Antibody substitutions at a BamA POTRA domain

The target is a POTRA domain of outer membrane protein assembly factor BamA from Haemophilus influenzae.

Target sequence: FVAKDIRVDGVQGDLEQQIRASLPVRAGQRVTDNDVANIVRSLFVSGRFDDVKAHQEGDVLVVSVVAK

Starting antibody Fv, numbered sequentially along each chain: VH: QVQLQQSGPRLVRPSQTLSLTCAISGDSISNRNVAWSWIRQSPSRGLEWLGRTFMAFGGFNEYAVSVKSRITVNPDTSRNQFTLQLNSVTPEDTALYYCARRNFYGDLRYFDYWGQGTLVTVSS VL: QSALTQPASVSGSPGQSITISCTGTSSDDIYIDNITWYQQHPDKAPKVLLYYFNKRPSGVSSRFSGSKSGNTASLTISGLQAEDQADYHCSSITIMGAQVFGGGTKLTVL

Folding the sequences together gives this model.
């Protein structure tokens, strides 16, 4: 799907901005299911989060994290 | 005791593909708690992570941005080994290449076992 | 350019303490708590000394200790010995899982 916006939930401030800036996809870009799965795996492997999820809400990619 | 044994050619011509193999003993390539990685070292760039494969999450590969367009890391479960392929090499790819195991669960998130190193020269 | 900056060299005499720094380019880009330190003797692969900035694996001498302040992690070697002469590398992982190494520090024991 084409993600009109990307939202990061579960963190605030500098960490939220760092995650958003680090994602391999941008608003307005086509996002595949494989892209979403790879984002979740990469964030989890970083070791900064106890949980990582991603899902589509309408045209918005939502990345949800639980910080350690 | 886990051991990583590297093999592959030590001289590669520019524009060709560099291929290395890392054979695993004392662990399984299918271990879901680790990643199997390639790291290179040169005097000018120091240690440089190239990429990894893990069998968790249904299999997953990640590559450094600097080589992502040219690299493939392949697990081989039947031979209990993994390979590096780096396409279109230049003399700047001359380095000492290591394979290494890294834990990616819990706090033990470091490279605990390394291969012996393979010095690869890219030259005409 | 590495996102982790180390001094190129450090020297000390036997019995002294020395400190090697590892500074991230930004606290937001590098998680200093995940700093790992490796020791590398000539012609050998790196060996882990510290992980999660100050934790020692089993078998690593208590002479090696770690600390952090801001976006700088530090490795301290107390009671310096001749066998400590080696290269020292810091490493961390980015928020998207990429592994990063500092440029390395050569320790000379005089």
């Amino acid at each position: 799907f084409v993600a009109k916006d990307i939202r990061v939930d579960g963190v605030q401030g500098d960490l939220e901005q760092q995650i958003r800036a680090s994602l391999p996809v941008r608003a307005g870009q086509r996002v595949t299911d494989n892209d979403v799965a790879n984002i979740v795996r990469s964030l989890f492997v970083s070791g900064r989060f106890d949980d990582v999820k991603a899902h589509q809400e309408g045209d918005v990619l939502v990345v949800s994290v639980v910080a350690k | 005791q886990v051991q990583l044994q590297q093999s592959g050619p030590r001289l590669v011509r520019p524009s060709q593909t560099l291929s290395l193999t890392c054979a695993i003993s004392g662990d399984s390539i299918s271990n879901r708690n680790v990643a199997w990685s390639w790291i290179r070292q040169s005097p000018s760039r120091g240690l440089e992570w190239l990429g990894r494969t893990f069998m968790a999450f249904g299999g997953f590969n990640e590559y450094a941005v600097s080589v992502k367009s040219r690299i493939t890391v392949n697990p081989d479960t039947s031979r209990n080994q993994f390979t590096l392929q780096l396409n279109s090499v230049t003399p700047e790819d001359t380095a000492l290449y290591y394979c290494a195991r890294r834990n990616f669960y819990g706090d033990l998130r470091y490279f605990d076992y390394w291969g012996q190193g393979t010095l690869v020269t890219v030259s005409s | 350019q590495s996102a982790l900056t180390q001094p190129a060299s450090v020297s000390g005499s036997p019995g002294q303490s020395i400190t090697i720094s590892c500074t991230g380019t930004s606290s937001d880009d590098i998680y200093i708590d995940n700093i790992t330190w490796y020791q590398q003797h000539p012609d050998k692969a790196p060996k882990v000394l510290l992980y999660y900035f100050n934790k020692r694996p089993s078998g690593v001498s208590s002479r090696f200790s770690g600390s952090k302040s801001g976006n700088t992690a530090s490795l301290t070697i107390s009671g310096l010995q001749a066998e400590d002469q080696a290269d020292y590398h810091c490493s961390s992982i980015t928020i998207m899982g990429a592994q990063v190494f500092g440029g390395g520090t050569k320790l000379t024991v005089l």

All structures and changes in binding here are predictions, not measurements.

What happens with heavy-chain R to K at position 32, plus light-chain D to G at 29, N to Q at 34 and G to A at 97?

Result: Predicted affinity is higher, and all four substitutions carry forward. Light-chain G29 hydrogen-bonds through its backbone to target R48, and the longer Q34 reaches the backbone of target S46. The added methyl of light-chain A97 rests against the target helix at S42, V45 and S46. Heavy-chain 32 makes no lasting contact, so the light chain probably supplies the gain, though no substitution is isolated.

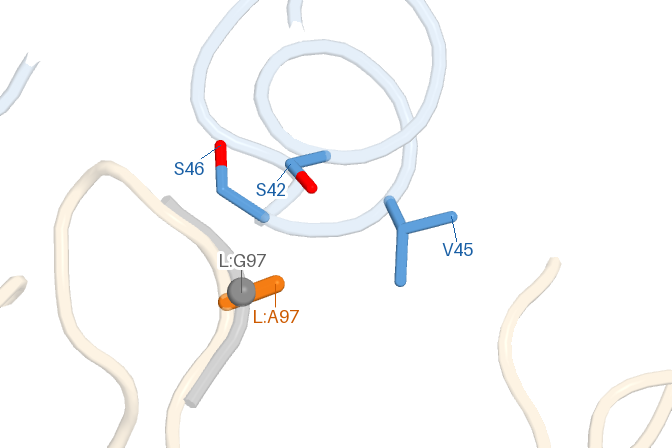
Light-chain G to A at 97 beside target S42, V45 and S46, with the old residue gray, the new orange and the target's blue. Only one of the repeated predictions is pictured each time, with dashes for its possible hydrogen bonds; the text follows the consensus of the predictions, so the two can differ.

How does a mutant fare with heavy-chain F to I at position 54, F to D at 57 and F to Y at 104?

Result: The predicted effect is neutral, and it is not kept. Heavy-chain 57 loses its ring's packing against target R41 and F44 but retains a backbone hydrogen bond to R41. Heavy-chain 54 and 104 still meet target V45, and Y104 adds target F44, perhaps compensating.

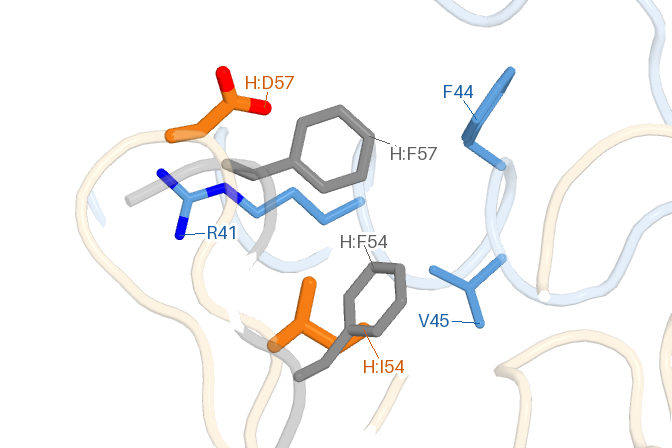
Heavy-chain F to D at 57 and F to I at 54, with target R41, F44 and V45.

What about heavy-chain F to T at position 60, R to Y at 109 and Y to D at 110, with light-chain Y to N at 31?

Result: This mutant underperforms the best design so far in silico. Heavy-chain T60 hydrogen-bonds to target N38 and R41 but packs less widely than phenylalanine. Heavy-chain 109 loses its hydrogen bond to the target V45 backbone, while 110 has no stable contact either way. Either loss could matter.

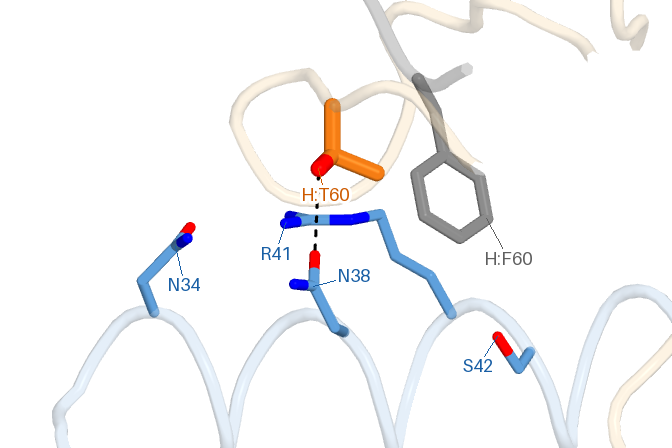
Heavy-chain F to T at 60, with target N38, R41 and S42.

What follows from heavy-chain G to P at position 59 and F to S at 60, with light-chain Y to N at 31 and M to L at 96?

Result: The modelled interface deteriorates sharply. The small heavy-chain S60 keeps target R41 but loses N38 and S42, and proline may constrain its loop. Light-chain L96 exchanges target I39 for L23, suggesting that branched leucine fits differently from flexible methionine.

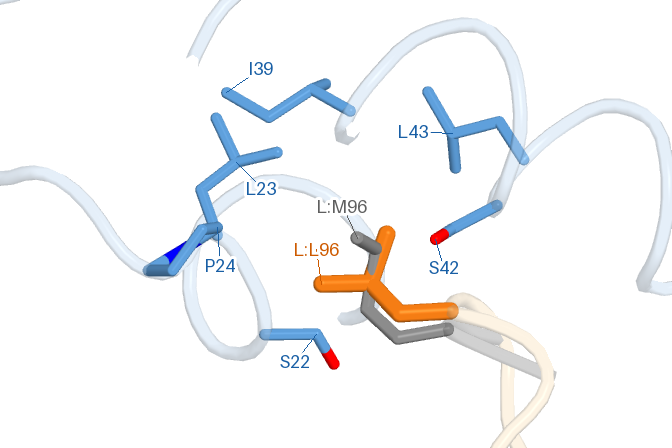
Light-chain M to L at 96, with target S22, L23, I39 and L43.

And heavy-chain F to S at position 60, with light-chain M to L at 96 and A to G at 97?

Result: The calculation strongly disfavors it. No reliable binding arrangement emerges, so new contacts cannot be read. All three replaced residues had packed around target S42.

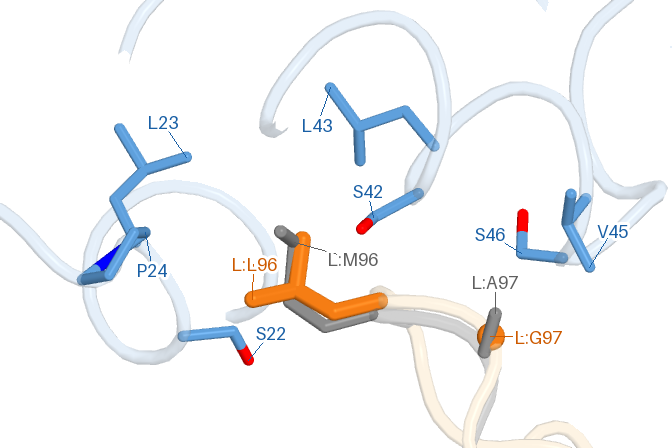
Light-chain M to L at 96 and A to G at 97, with target S22, S42, L43 and S46.

What does light-chain Y to N at position 31 do alone?

Result: Predicted affinity is about the same, and tyrosine stays. Asparagine also lies against target R48, so the ring seems dispensable. The earlier losses involving N31 probably stem from its companion substitutions.

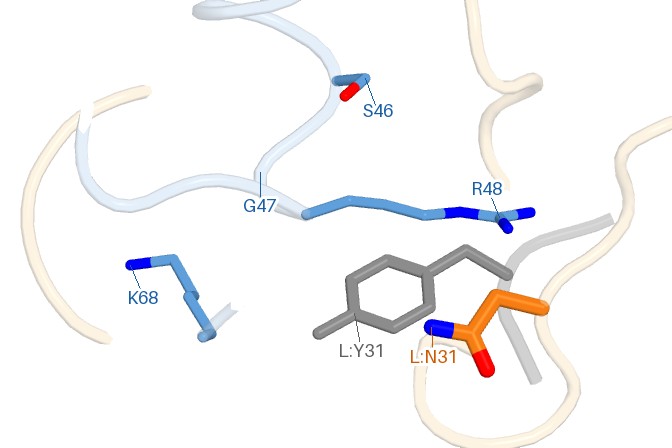
Light-chain Y to N at 31, with target S46, G47, R48 and K68.

What does heavy-chain F to Y at position 104 do alone?

Result: The predicted effect is positive, and Y104 joins the best design so far. Both rings in this CDR-H3 position contact target V45, so the contacts do not explain the benefit of the hydroxyl.

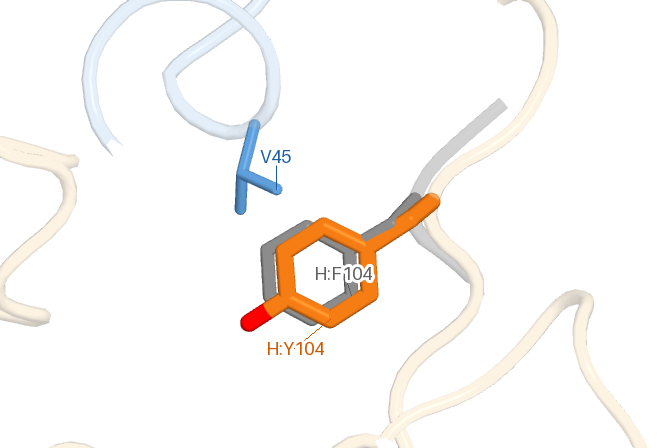
Heavy-chain F to Y at 104, with target V45.

How about heavy-chain N to R at position 33, F to I at 54 and A to M at 56?

Result: The modelled interface improves, and all three are kept. Heavy-chain I54 preserves hydrophobic contact with target V45, while 33 and 56 make no persistent contact before or after. Heavy-chain Y104 and Y105 now settle against target F44, so the benefit may come indirectly from rearranged loops.

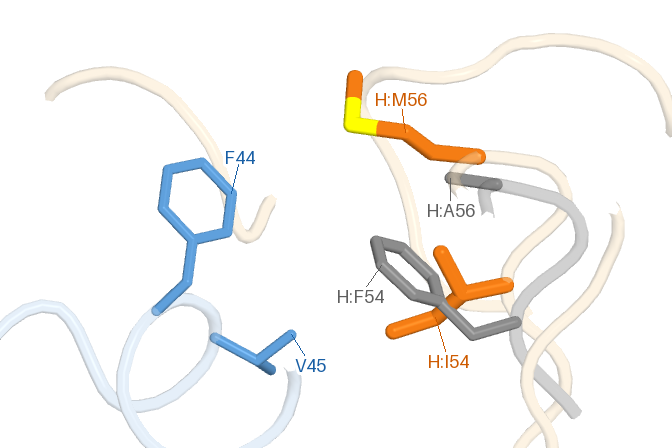
Heavy-chain F to I at 54 and A to M at 56, with target F44 and V45.

What is the effect of light-chain I to W at position 30?

Result: The mutant ties in silico and is set aside. Isoleucine only grazes target R48, whereas tryptophan covers S46 and R48, and light-chain D28 gains a salt bridge to R48. Light-chain G29 and Q34 lose their hydrogen bonds, however, which may cancel the gains.

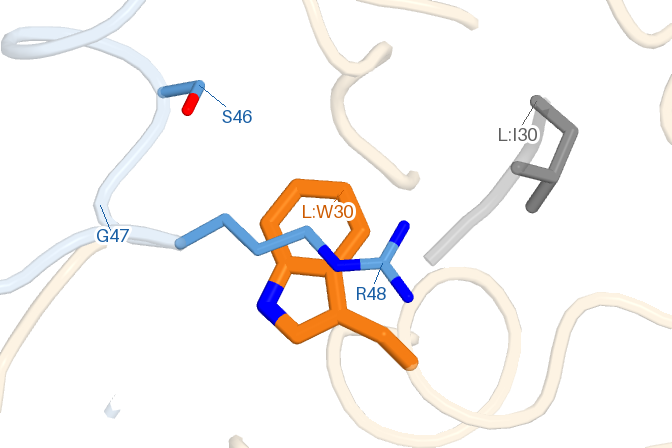
Light-chain I to W at 30, old binder overlaid on the new pose, with target S46, G47 and R48.

What comes of heavy-chain I to F at position 54 and F to D at 57, with light-chain I to L at 95 and M to L at 96?

Result: Predicted affinity is much lower. Heavy-chain D57 forms a salt bridge with target R41, but light-chain L96 loses target P24 and I39, and heavy-chain Y104 leaves target F44. The charge pair apparently cannot make up for the lost hydrophobic packing.

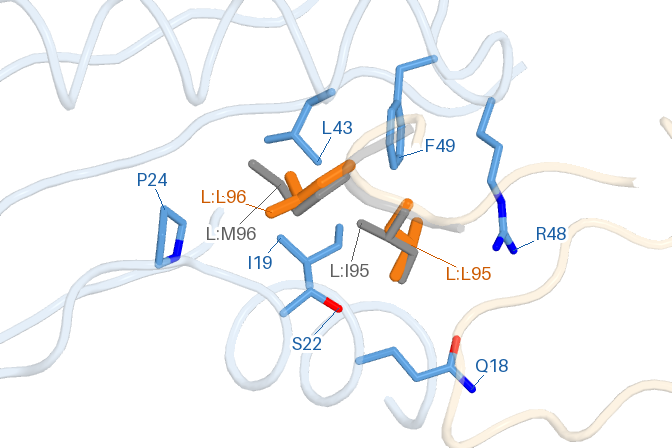
Light-chain I to L at 95 and M to L at 96, with target I19, S22, P24 and L43.

How does light-chain I to H at position 93 fare?

Result: The predicted effect is strongly negative. Histidine keeps the contact with target S46 and hydrogen-bonds to its backbone, but light-chain Q34 loses its own bond there, and heavy-chain Y104 and Y105 leave target F44. A polar ring in this CDR-L3 position seems to unsettle its surroundings.

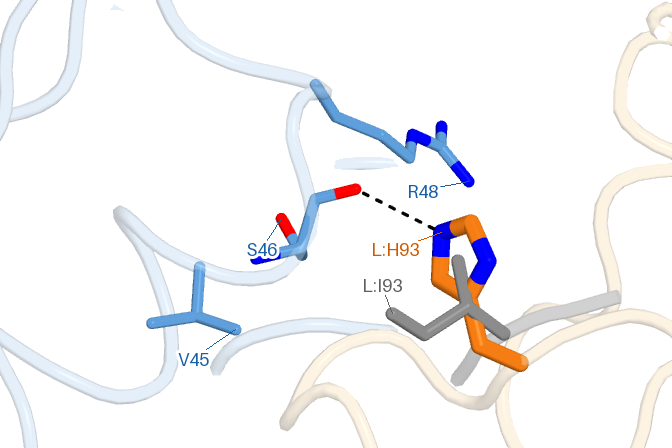
Light-chain I to H at 93, with target V45, S46 and R48.

What about light-chain S to T at position 26, Y to H at 52 and M to Q at 96?

Result: The mutant underperforms badly in silico, with no dependable pose. Light-chain S26 and Y52 had only brushed the target, whereas M96 had nestled among target S22, P24, I39, S42 and L43. A polar amide in that largely hydrophobic patch is the likeliest cause.

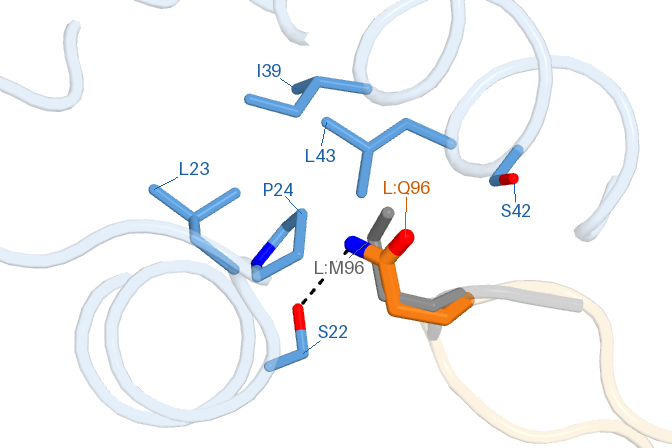
Light-chain M to Q at 96, with target S22, P24, I39 and L43.

What happens with heavy-chain F to D at position 57 and F to G at 60, plus light-chain I to L at 95?

Result: Predicted affinity hardly moves, and the best design so far stands. The packing of both rings disappears, but heavy-chain M56 moves onto target R41 and F44, and the heavy-chain G59 backbone bonds to R41. Light-chain L95 trades target S22 for L15 and F49. These adjustments may offset the missing rings.

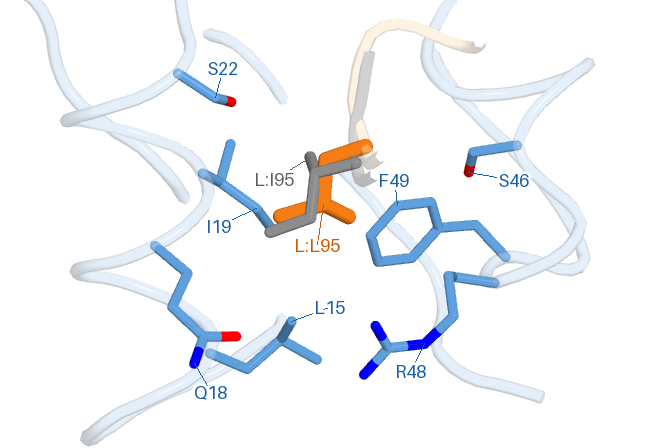
Light-chain I to L at 95, with target L15, I19, S22 and F49.

And heavy-chain Y to M at position 104, with light-chain Y to T at 52 and I to Y at 95?

Result: It is disfavored by the calculation. Light-chain Y95 adds hydrogen bonds to target Q18 and R48, but neighboring M96 loses target S22 and I39, possibly through crowding. Heavy-chain 104 shifts from target F44 to V45, and light-chain 52 loses a faint contact with target G47.

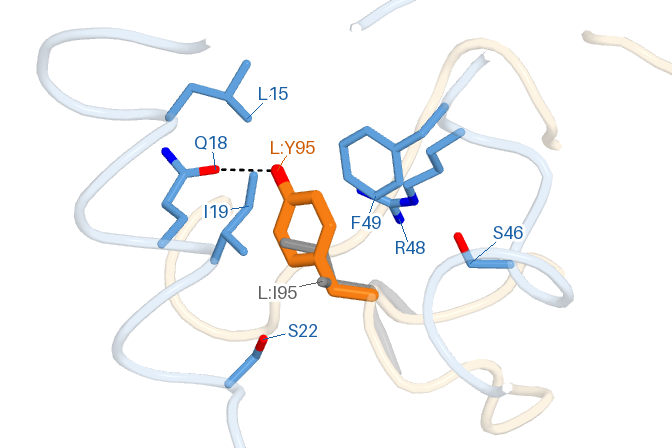
Light-chain I to Y at 95, with target Q18, S22, R48 and F49.

What follows from heavy-chain R to N at position 109, with light-chain I to L at 95 and A to G at 97?

Result: Predicted affinity is lower. Heavy-chain N109 removes a positive charge near target K68 and bonds to the target S46 backbone. Yet light-chain G97 loses alanine's close fit to the helix, and light-chain G29 loses its bond to target R48, which may outweigh that relief.

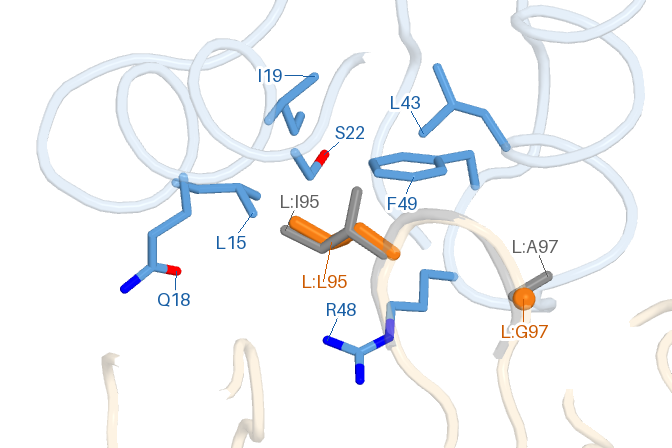
Light-chain I to L at 95 and A to G at 97, with target Q18, I19, R48 and F49.

How about heavy-chain F to N at position 57, with light-chain I to L at 95, M to S at 96 and A to L at 97?

Result: The predicted effect is large and negative, and no trustworthy pose remains to explain it. Plausibly, serine is too short to replace methionine, and leucine too bulky for alanine's place against the helix.

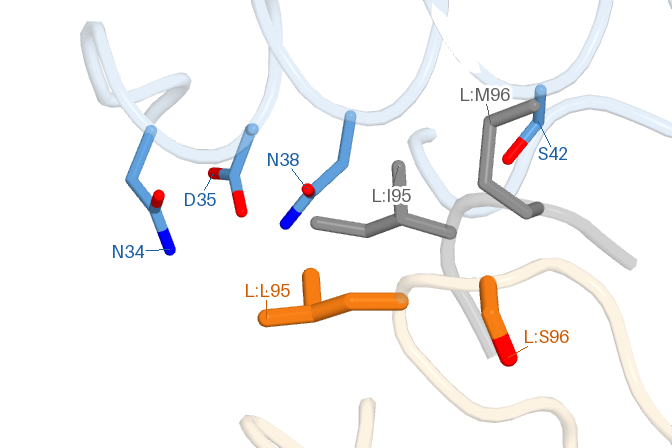
Light-chain I to L at 95 and M to S at 96, old binder overlaid on the new pose, with target N34, D35, N38 and S42.

What comes of heavy-chain F to S at position 60, with light-chain I to L at 95 and A to G at 97?

Result: The modelled interface deteriorates greatly. Heavy-chain S60 hydrogen-bonds to target N38 but loses S42, heavy-chain F57 leaves target R41 and F44, and light-chain G97 only skims the helix. Loosening both chains' hold on one helix may be too much to absorb.

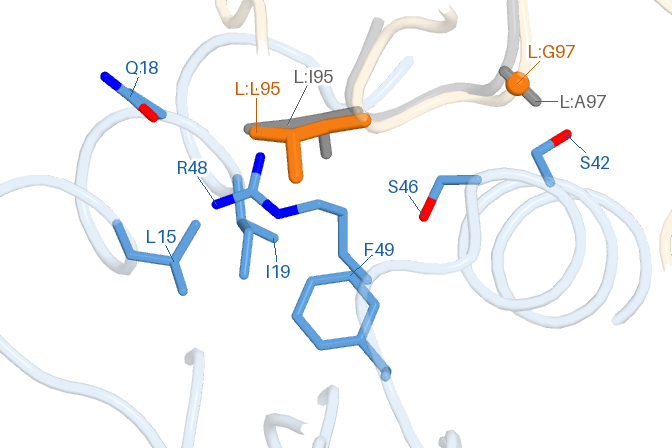
Light-chain I to L at 95 and A to G at 97, with target I19, S42, S46 and R48.

What happens with light-chain G to Q at position 29, Y to K at 31, M to L at 96 and A to L at 97?

Result: The calculation heavily disfavors this mutant, leaving its placement uncertain. Light-chain K31 might repel target R48, and the leucines might fit poorly around target S42, but no contacts are available to confirm either idea.

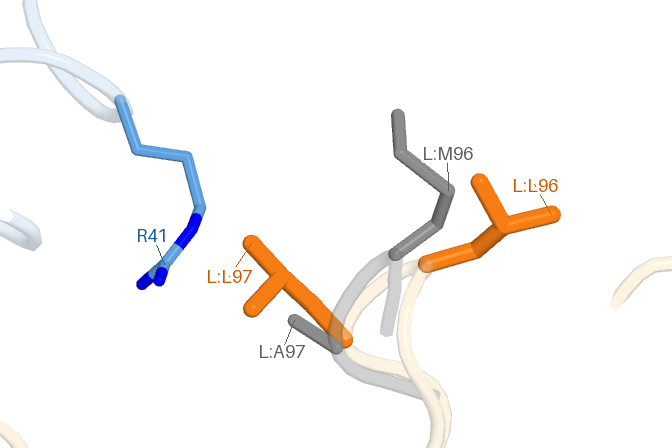
Light-chain M to L at 96 and A to L at 97, old binder overlaid on the new pose, with target R41.

Which design is best overall? It carries heavy-chain K32, R33, I54, M56 and Y104 with light-chain G29, Q34 and A97. Its predicted affinity is far higher than the starting design's, and its interface is confidently modelled.

Its sequence: VH: QVQLQQSGPRLVRPSQTLSLTCAISGDSISNKRVAWSWIRQSPSRGLEWLGRTIMMFGGFNEYAVSVKSRITVNPDTSRNQFTLQLNSVTPEDTALYYCARRNYYGDLRYFDYWGQGTLVTVSS VL: QSALTQPASVSGSPGQSITISCTGTSSDGIYIDQITWYQQHPDKAPKVLLYYFNKRPSGVSSRFSGSKSGNTASLTISGLQAEDQADYHCSSITIMAAQVFGGGTKLTVL

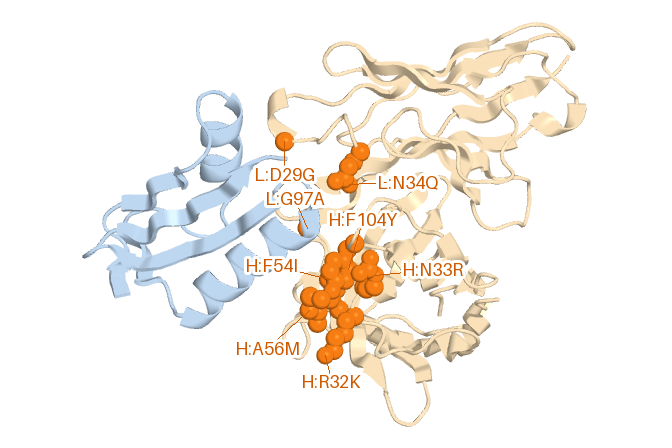
The final complex, with the target pale blue, the binder pale orange and side chains that differ from the start as orange spheres.

What does this target want from a binder? The predictions favor close hydrophobic packing from light-chain CDR-L3: isoleucine at 93 against target S46, an aliphatic residue at 95 near target I19, methionine at 96 reaching target I39 and L43, and alanine at 97 against the helix. Light-chain G29 and Q34 add hydrogen bonds to target R48 and S46.

On the heavy chain, they favor tyrosine at 104, which joins Y105 on target F44, and a hydrophobic residue at 54 on target V45, with E62 hydrogen-bonding to target S42. Heavy-chain F57 and F60 cover target R41, though they appear replaceable when neighbors compensate.

The predictions argue against histidine at light-chain 93, glycine or leucine at 97, and replacing M96. Every mutant lacking that methionine does far worse in silico, although it is never changed alone. Extra hydrogen bonds or salt bridges bring no predicted gain here when they come at the expense of existing packing.